# Designing a minibinder for a CheW-like domain

The target is a CheW-like domain-containing protein from Candidatus Cloacimonadota.

Target sequence: MEKMPKRDEEKKENRFLVFILQSKRFGIELTKIREITKPLPFARLPGAHHYVQGLGNLRGEIIPILSLRKRLNIEGEEKNQQLIIIISKDISYGLLVDKIDGIYQVKEKTSKAINSFFSKGVETSFLSGVAEIKGKDTILIDSDKLIEINE

Starting binder sequence: SEERKRREIREILREMAEGFATFFRALEAYERNGGSSESNIKFAVKLFAEALRRFSERLERVLSQ

Every structure and binding outcome described here is a computed prediction, not a measurement.

## Round 1: E18V+Y30M

The binder's Glu18, on helix 1, forms a salt bridge with target Arg44 and touches Pro46, while its Tyr30 grazes target Ile62. What happens to binding with E18V+Y30M?

It likely falls sharply, so the starting design stays. Met30 meets Ile62, but Val18 keeps only Pro46. Losing the charge pair is a plausible cause, though the two changes cannot be separated.

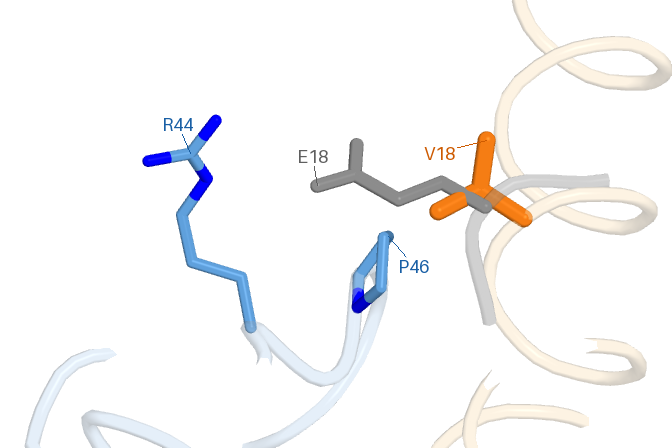
E18V near target Arg44 and Pro46, with the old side chain gray, the new one orange and target residues blue. In every panel, a dashed line is a polar contact in that particular model; some don't hold up in repeat predictions, and the text doesn't count them.

## Round 2: A26F

The binder's Ala26, on helix 1, rests against target Ile62. How, does A26F alter binding?

It severely erodes predicted binding. Phe26 reaches target Ala43, Leu55 and Gly56 as well, but binder Glu18 and Thr22 lose packing against target Arg44. The ring probably wedges the helix out of place.

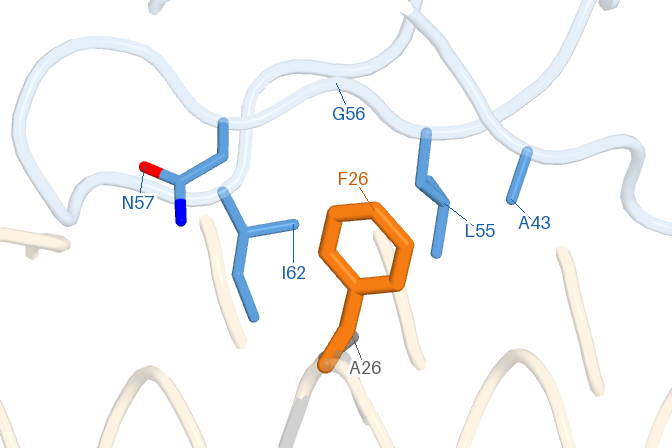
A26F with target Ala43, Leu55, Gly56, Asn57 and Ile62.

## Round 3: E18F+R54Y

Binder Glu18 pairs with target Arg44, and binder Arg54, on helix 2, touches target His49. True or false: does E18F+R54Y bind less well than the working design?

True, it is predicted to bind far less well. The variant has no reliable modelled pose, so its contacts offer no explanation, although phenylalanine cannot form a salt bridge.

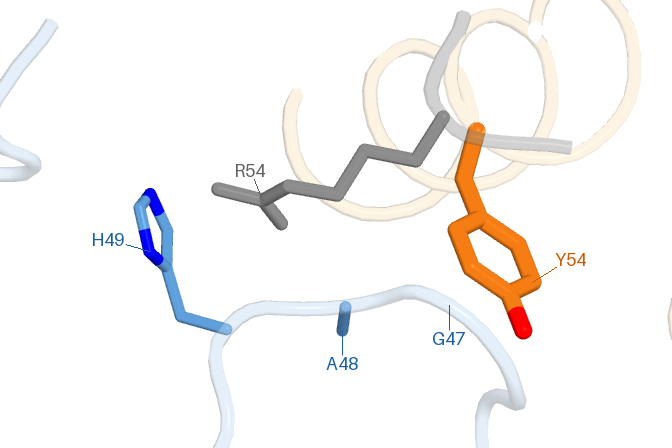
R54Y with target Gly47, Ala48 and His49.

## Round 4: A29V

Binder Ala29, on helix 1, touches target Ile62. Does A29V reduce affinity?

No, it raises the predicted affinity, and Val29 enters the working design. It contacts both Gly60 and Ile62 of the target. Slightly more nonpolar bulk seems to fill spare room, outweighing the lost hydrogen bond from binder Asn33 to Gly60.

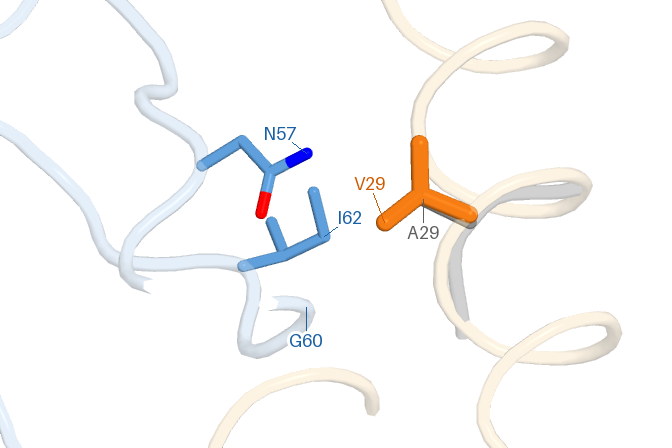
A29V with target Asn57, Gly60 and Ile62.

## Round 5: E15D+V45T

Binder Glu15, on helix 1, lies against target Pro46, while binder Val45, on helix 2, has no lasting target contact. After E15D+V45T, does the binder hold on more or less avidly?

More avidly, the prediction suggests, and both changes are kept. Asp15 still touches Pro46 and Thr45 stays off the target, so the contacts do not explain the gain.

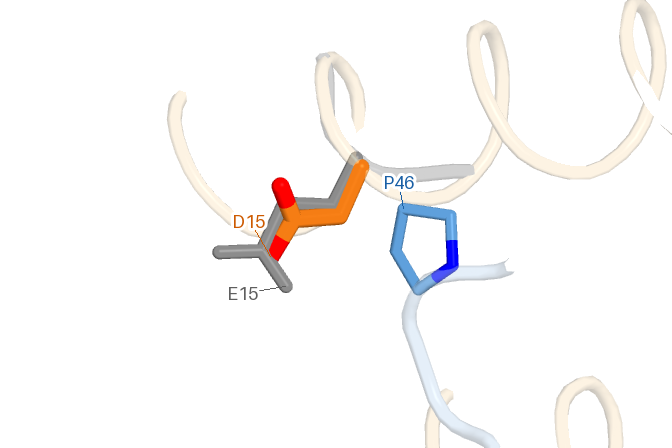
E15D beside target Pro46.

## Round 6: R54Q

In the working design, binder Arg54 touches and hydrogen-bonds to target His49. Should R54Q count as a gain-of-binding variant?

No, predicted binding is about the same, and Arg54 stays. Gln54 meets target Gly47 instead, while binder Glu50 takes up contact with His49. The arginine's hydrogen bond appears dispensable.

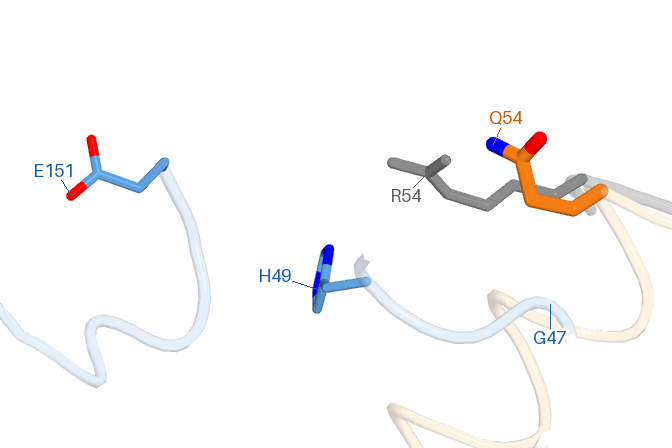
R54Q with target Gly47, His49 and Glu151.

## Round 7: A26L+E50I+A51V

Binder Ala26 touches target Ile62. On helix 2, Ala51 sits against target Gly47, which Glu50 only brushes. What becomes of binding with A26L+E50I+A51V?

It likely drops a long way. Leu26 adds target Leu55, Ile50 reaches His49 and Glu151, and Val51 adds Leu45 and Ala48. Yet binder Thr22 and Ala44 lose Leu55. Crowding at either former alanine could be responsible.

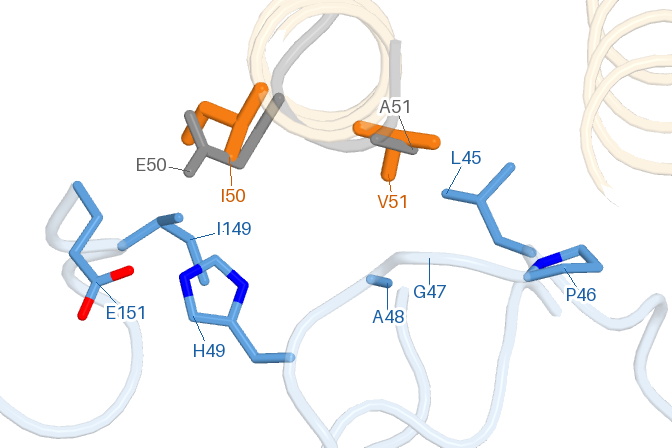
A51V and E50I with target Leu45 through His49, Ile149 and Glu151.

## Round 8: S39A

Binder Ser39, early in helix 2, hydrogen-bonds to target Asp90. What, briefly, does S39A do to binding?

It leaves predicted binding much as it is, and Ser39 remains. Ala39 still touches Asp90 without the bond, perhaps because water can satisfy the aspartate equally well.

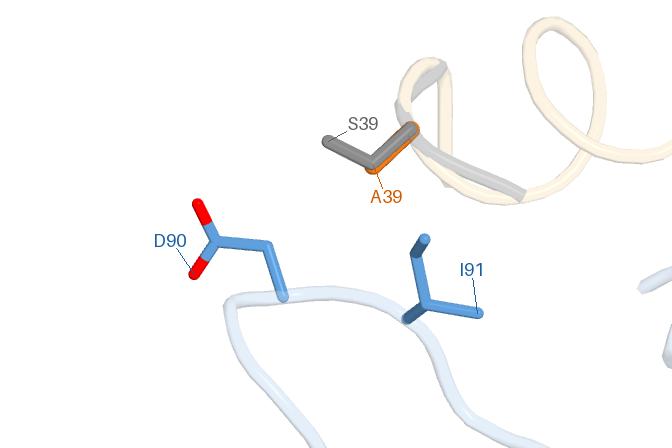
S39A with target Asp90 and Ile91.

## Round 9: D15E+S39A+Q65R

Binder Asp15 touches target Pro46, Ser39 bonds to target Asp90, and the terminal Gln65 makes no steady contact. True or false: is binding weaker with D15E+S39A+Q65R?

False, it is predicted to be about as good, and nothing is adopted. Glu15 keeps Pro46, Ala39 keeps Asp90 without the bond, and Arg65 stays clear. Either acidic residue seems acceptable at position 15.

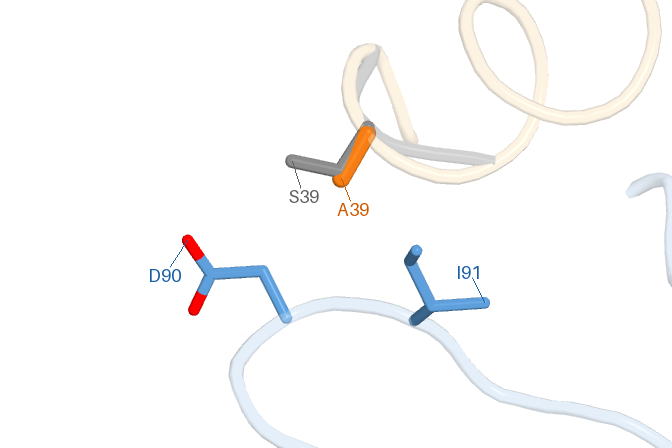
S39A beside target Asp90 and Ile91.

## Round 10: R14E+R25M

On the binder's first helix, Arg14 has no steady partner and Arg25 skims target Ala43. Does R14E+R25M lower affinity?

No, computed affinity hardly moves, and the working design stands. Glu14 and Met25 engage the target as little as the arginines did, which probably explains why even a charge reversal is tolerated.

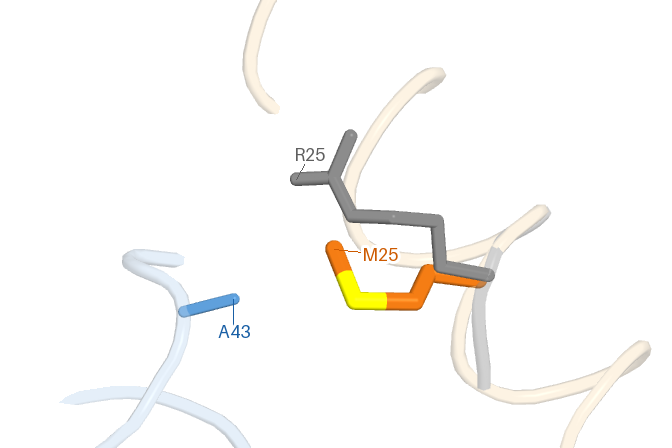
R25M beside target Ala43.

## Round 11: N33L

Binder Asn33, at the end of helix 1, touches target Gly60. Is binding more or less avid after N33L?

Less avid, by the prediction, so Asn33 stays. Leu33 finds no stable contact. A polar amide probably suits the exposed backbone of this target loop better than a hydrocarbon does.

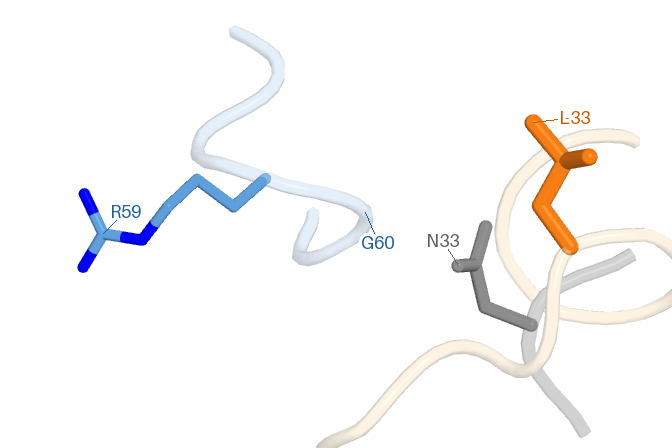
N33L with target Arg59 and Gly60.

## Round 12: G19S+E50I+R54Q

Binder Gly19, on helix 1, lightly touches target Leu45 and Pro46. Binder Glu50 brushes target Gly47, and Arg54 bonds to target His49. Is G19S+E50I+R54Q a gain-of-binding variant?

Yes, it gains predicted binding, and all three changes are carried forward. Ser19 hydrogen-bonds to the backbone of Pro46, Ile50 lies against target Ala48, His49 and Ile149, and Gln54 meets Gly47. Since R54Q alone was neutral, the new bond or the added nonpolar packing may be responsible, but neither is isolated.

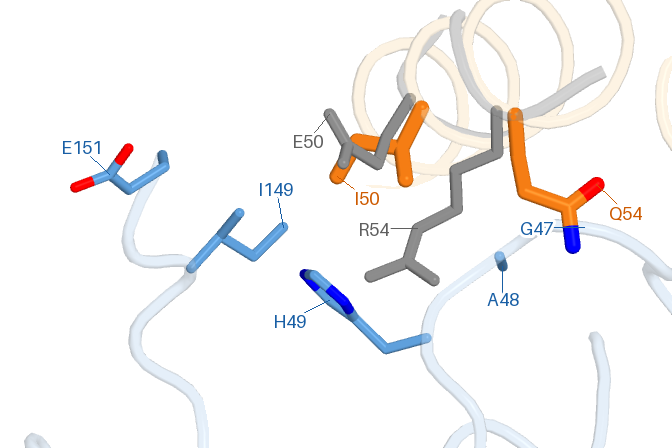
E50I and R54Q with target Gly47, Ala48, His49, Ile149 and Glu151.

## Round 13: S19Q

Binder Ser19 now bonds to the backbone of target Pro46. What happens to binding with S19Q?

It likely goes down steeply, so Ser19 stays. Gln19 presses against target Leu45 and Pro46 without the hydrogen bond, and binder Ile50 loses target His49. Glutamine is probably too long for this close approach.

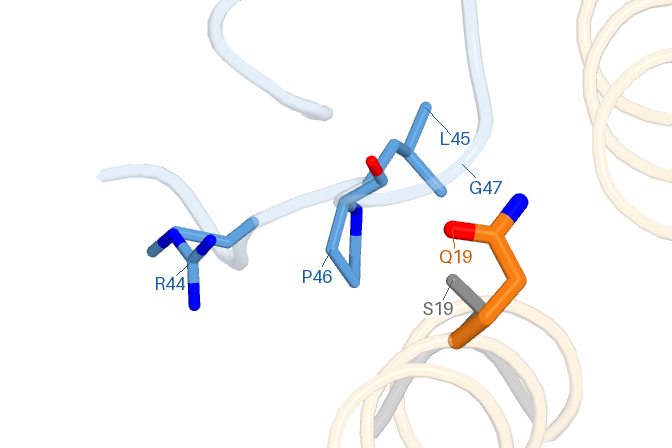
S19Q with target Arg44, Leu45, Pro46 and Gly47.

## Round 14: S36Q+A51L

Binder Ser36, in the loop between the helices, grazes target Gly60 and Glu61, while Ala51 touches target Gly47. How, in short, does S36Q+A51L affect binding?

It erodes predicted binding and is dropped. Gln36 remains marginal. Leu51 adds target Leu45 and Ala48, but binder Leu47 loses Leu45 and Val52, suggesting that the larger side chain displaces its neighbor.

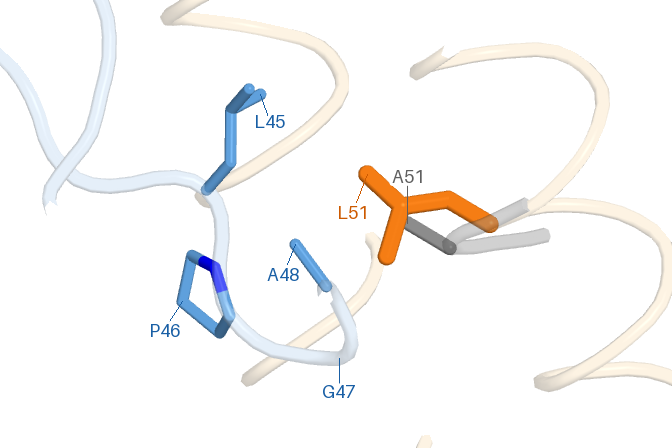
A51L with target Leu45, Pro46, Gly47 and Ala48.

## Round 15: D15S+A51F

Binder Asp15 touches target Pro46, and binder Ala51 touches target Gly47. True or false: does D15S+A51F fall short of the working design?

True, predicted binding is much weaker. Ser15 loses contact, Phe51 moves onto target Leu45 and Pro46, and binder Glu18 loses its salt bridge to target Arg44. The ring may push helix 1 away, though Ser15 could contribute.

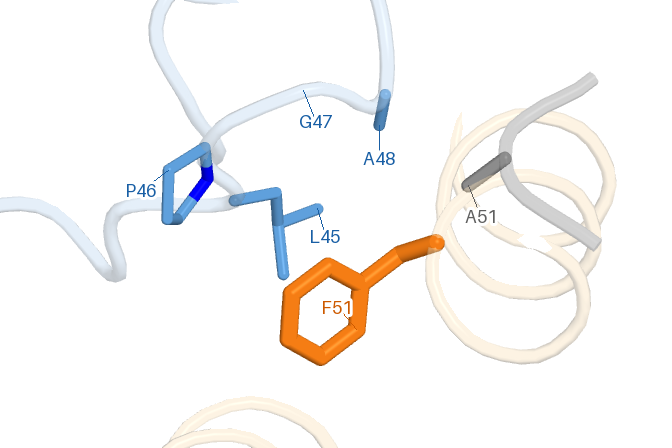
A51F with target Leu45, Pro46, Gly47 and Ala48.

## Round 16: E18R+A51Y

Binder Glu18 pairs with target Arg44, and binder Ala51 rests on target Gly47. Does E18R+A51Y reduce affinity?

Yes, it greatly reduces predicted affinity. Arg18 puts a positive charge beside Arg44. Tyr51 hydrogen-bonds to target His49, but binder Ile50 loses His49 and Ile149. Repulsion and crowding are both plausible causes.

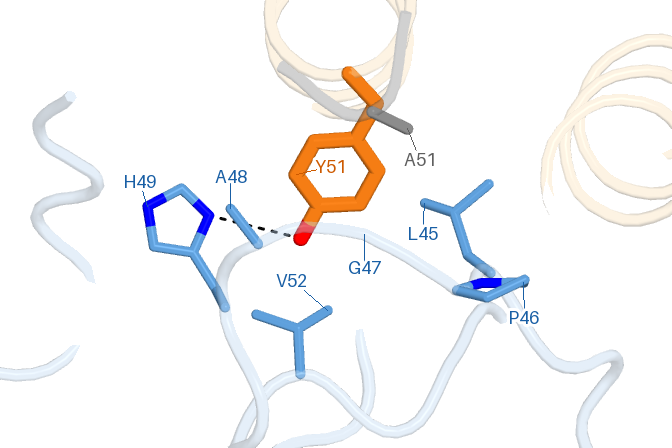
A51Y with target Leu45 through His49 and Val52.

## Round 17: S19N+V29F

Binder Ser19 bonds to the backbone of target Pro46, and Val29 touches target Gly60 and Ile62. After S19N+V29F, does the binder attach more or less avidly?

Far less avidly, the model suggests. Asn19 keeps the bond and adds target Leu45, while Phe29 adds target Asn57. The contacts show no obvious fault, though either residue may be too large.

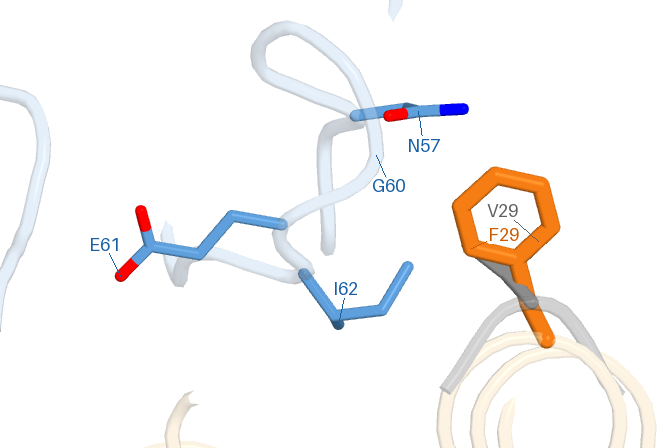
V29F with target Asn57, Gly60, Glu61 and Ile62.

## Round 18: A26S+S37T+A51L

The binder's Ala26, loop residue Ser37 and Ala51 touch target Ile62, Glu61 and Gly47, respectively. Should A26S+S37T+A51L be considered a gain in binding?

No, it loses a great deal of predicted binding. Ser26 and Thr37 keep the same partners, while Leu51 spreads onto target Leu45 and Ala48, and binder Leu47 again loses target Val52. Crowding may be compounded by placing a polar hydroxyl against Ile62.

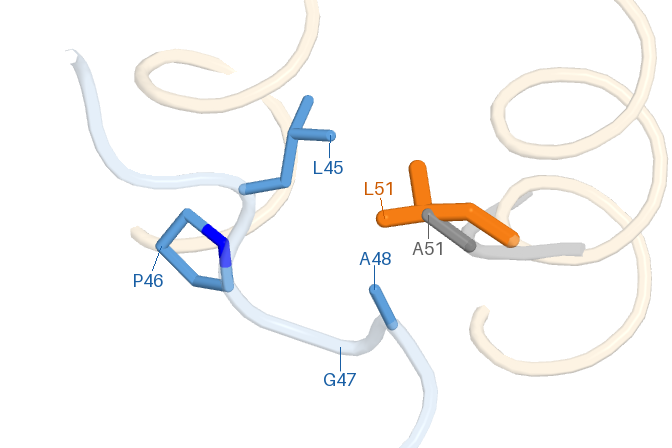
A51L beside target Leu45, Pro46, Gly47 and Ala48.

## Round 19: N40R+I50D+Q54P

Binder Asn40, on helix 2, hydrogen-bonds to the backbone of target Ile62 and Ser92. Ile50 touches target Ala48, His49 and Ile149, and Gln54 meets target Gly47. What happens to binding with N40R+I50D+Q54P?

It likely declines, and the changes are dropped. Arg40 trades its backbone bonds for a salt bridge to target Glu61, close to the like-charged target Arg34. Asp50 bonds to His49 but gives up the nonpolar contacts, and Pro54 may distort the helix. Any of these could contribute.

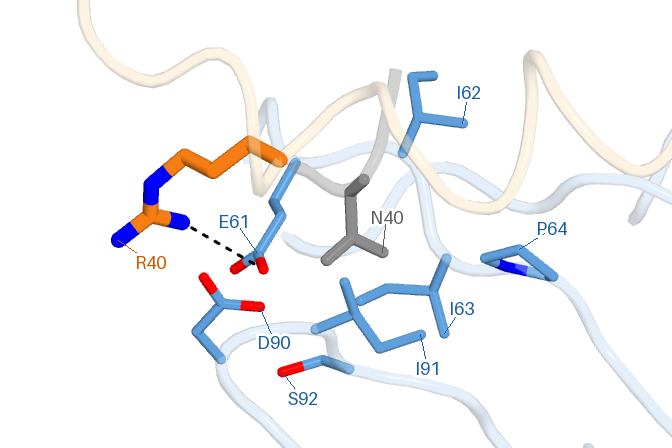
N40R with target Glu61 through Pro64 and Asp90 through Ser92.

## What this target wants

The best design is the one from round 12, carrying E15D+G19S+A29V+V45T+E50I+R54Q. It is predicted to bind far better than the starting design, with a confidently modelled interface.

Final binder sequence: SEERKRREIREILRDMAESFATFFRALEVYERNGGSSESNIKFATKLFAIALRQFSERLERVLSQ

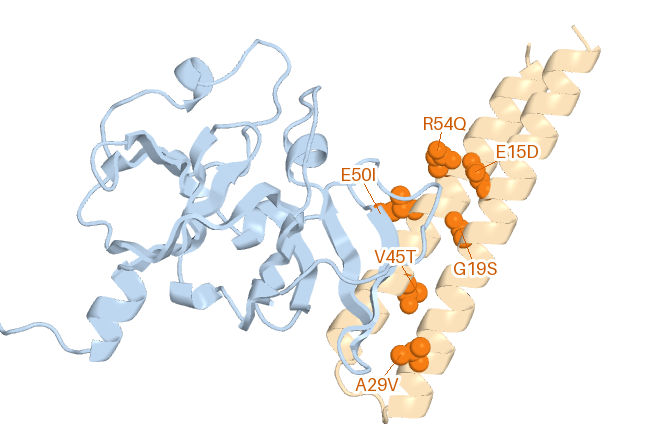
The final complex, with the target pale blue, the binder pale orange and side chains that differ from the start as orange spheres.

Along binder helix 1, the predictions favor an acidic residue at 18 facing target Arg44, a small hydrogen-bond donor at 19 for the Pro46 backbone, valine at 29 against Gly60 and Ile62, and asparagine at 33. On helix 2, they favor Asn40 bonding to the target backbone and nonpolar Ile50 near target Ile149. Binder Thr22 bonds to the Arg44 backbone, while Phe43, Leu47 and Phe55 supply hydrophobic contacts, though these four were never varied. Binder positions 14, 25, 39 and 65 appear tolerant.

The predictions also favor keeping alanine at binder positions 26 and 51, and avoiding large side chains at 19 and 29 or a positive charge at 18. The evidence for 18 and 51, and against bulk at 29, comes only from combined changes. Bulky replacements often touch more of this target yet are predicted to bind less well, probably because they disturb contacts that already fit.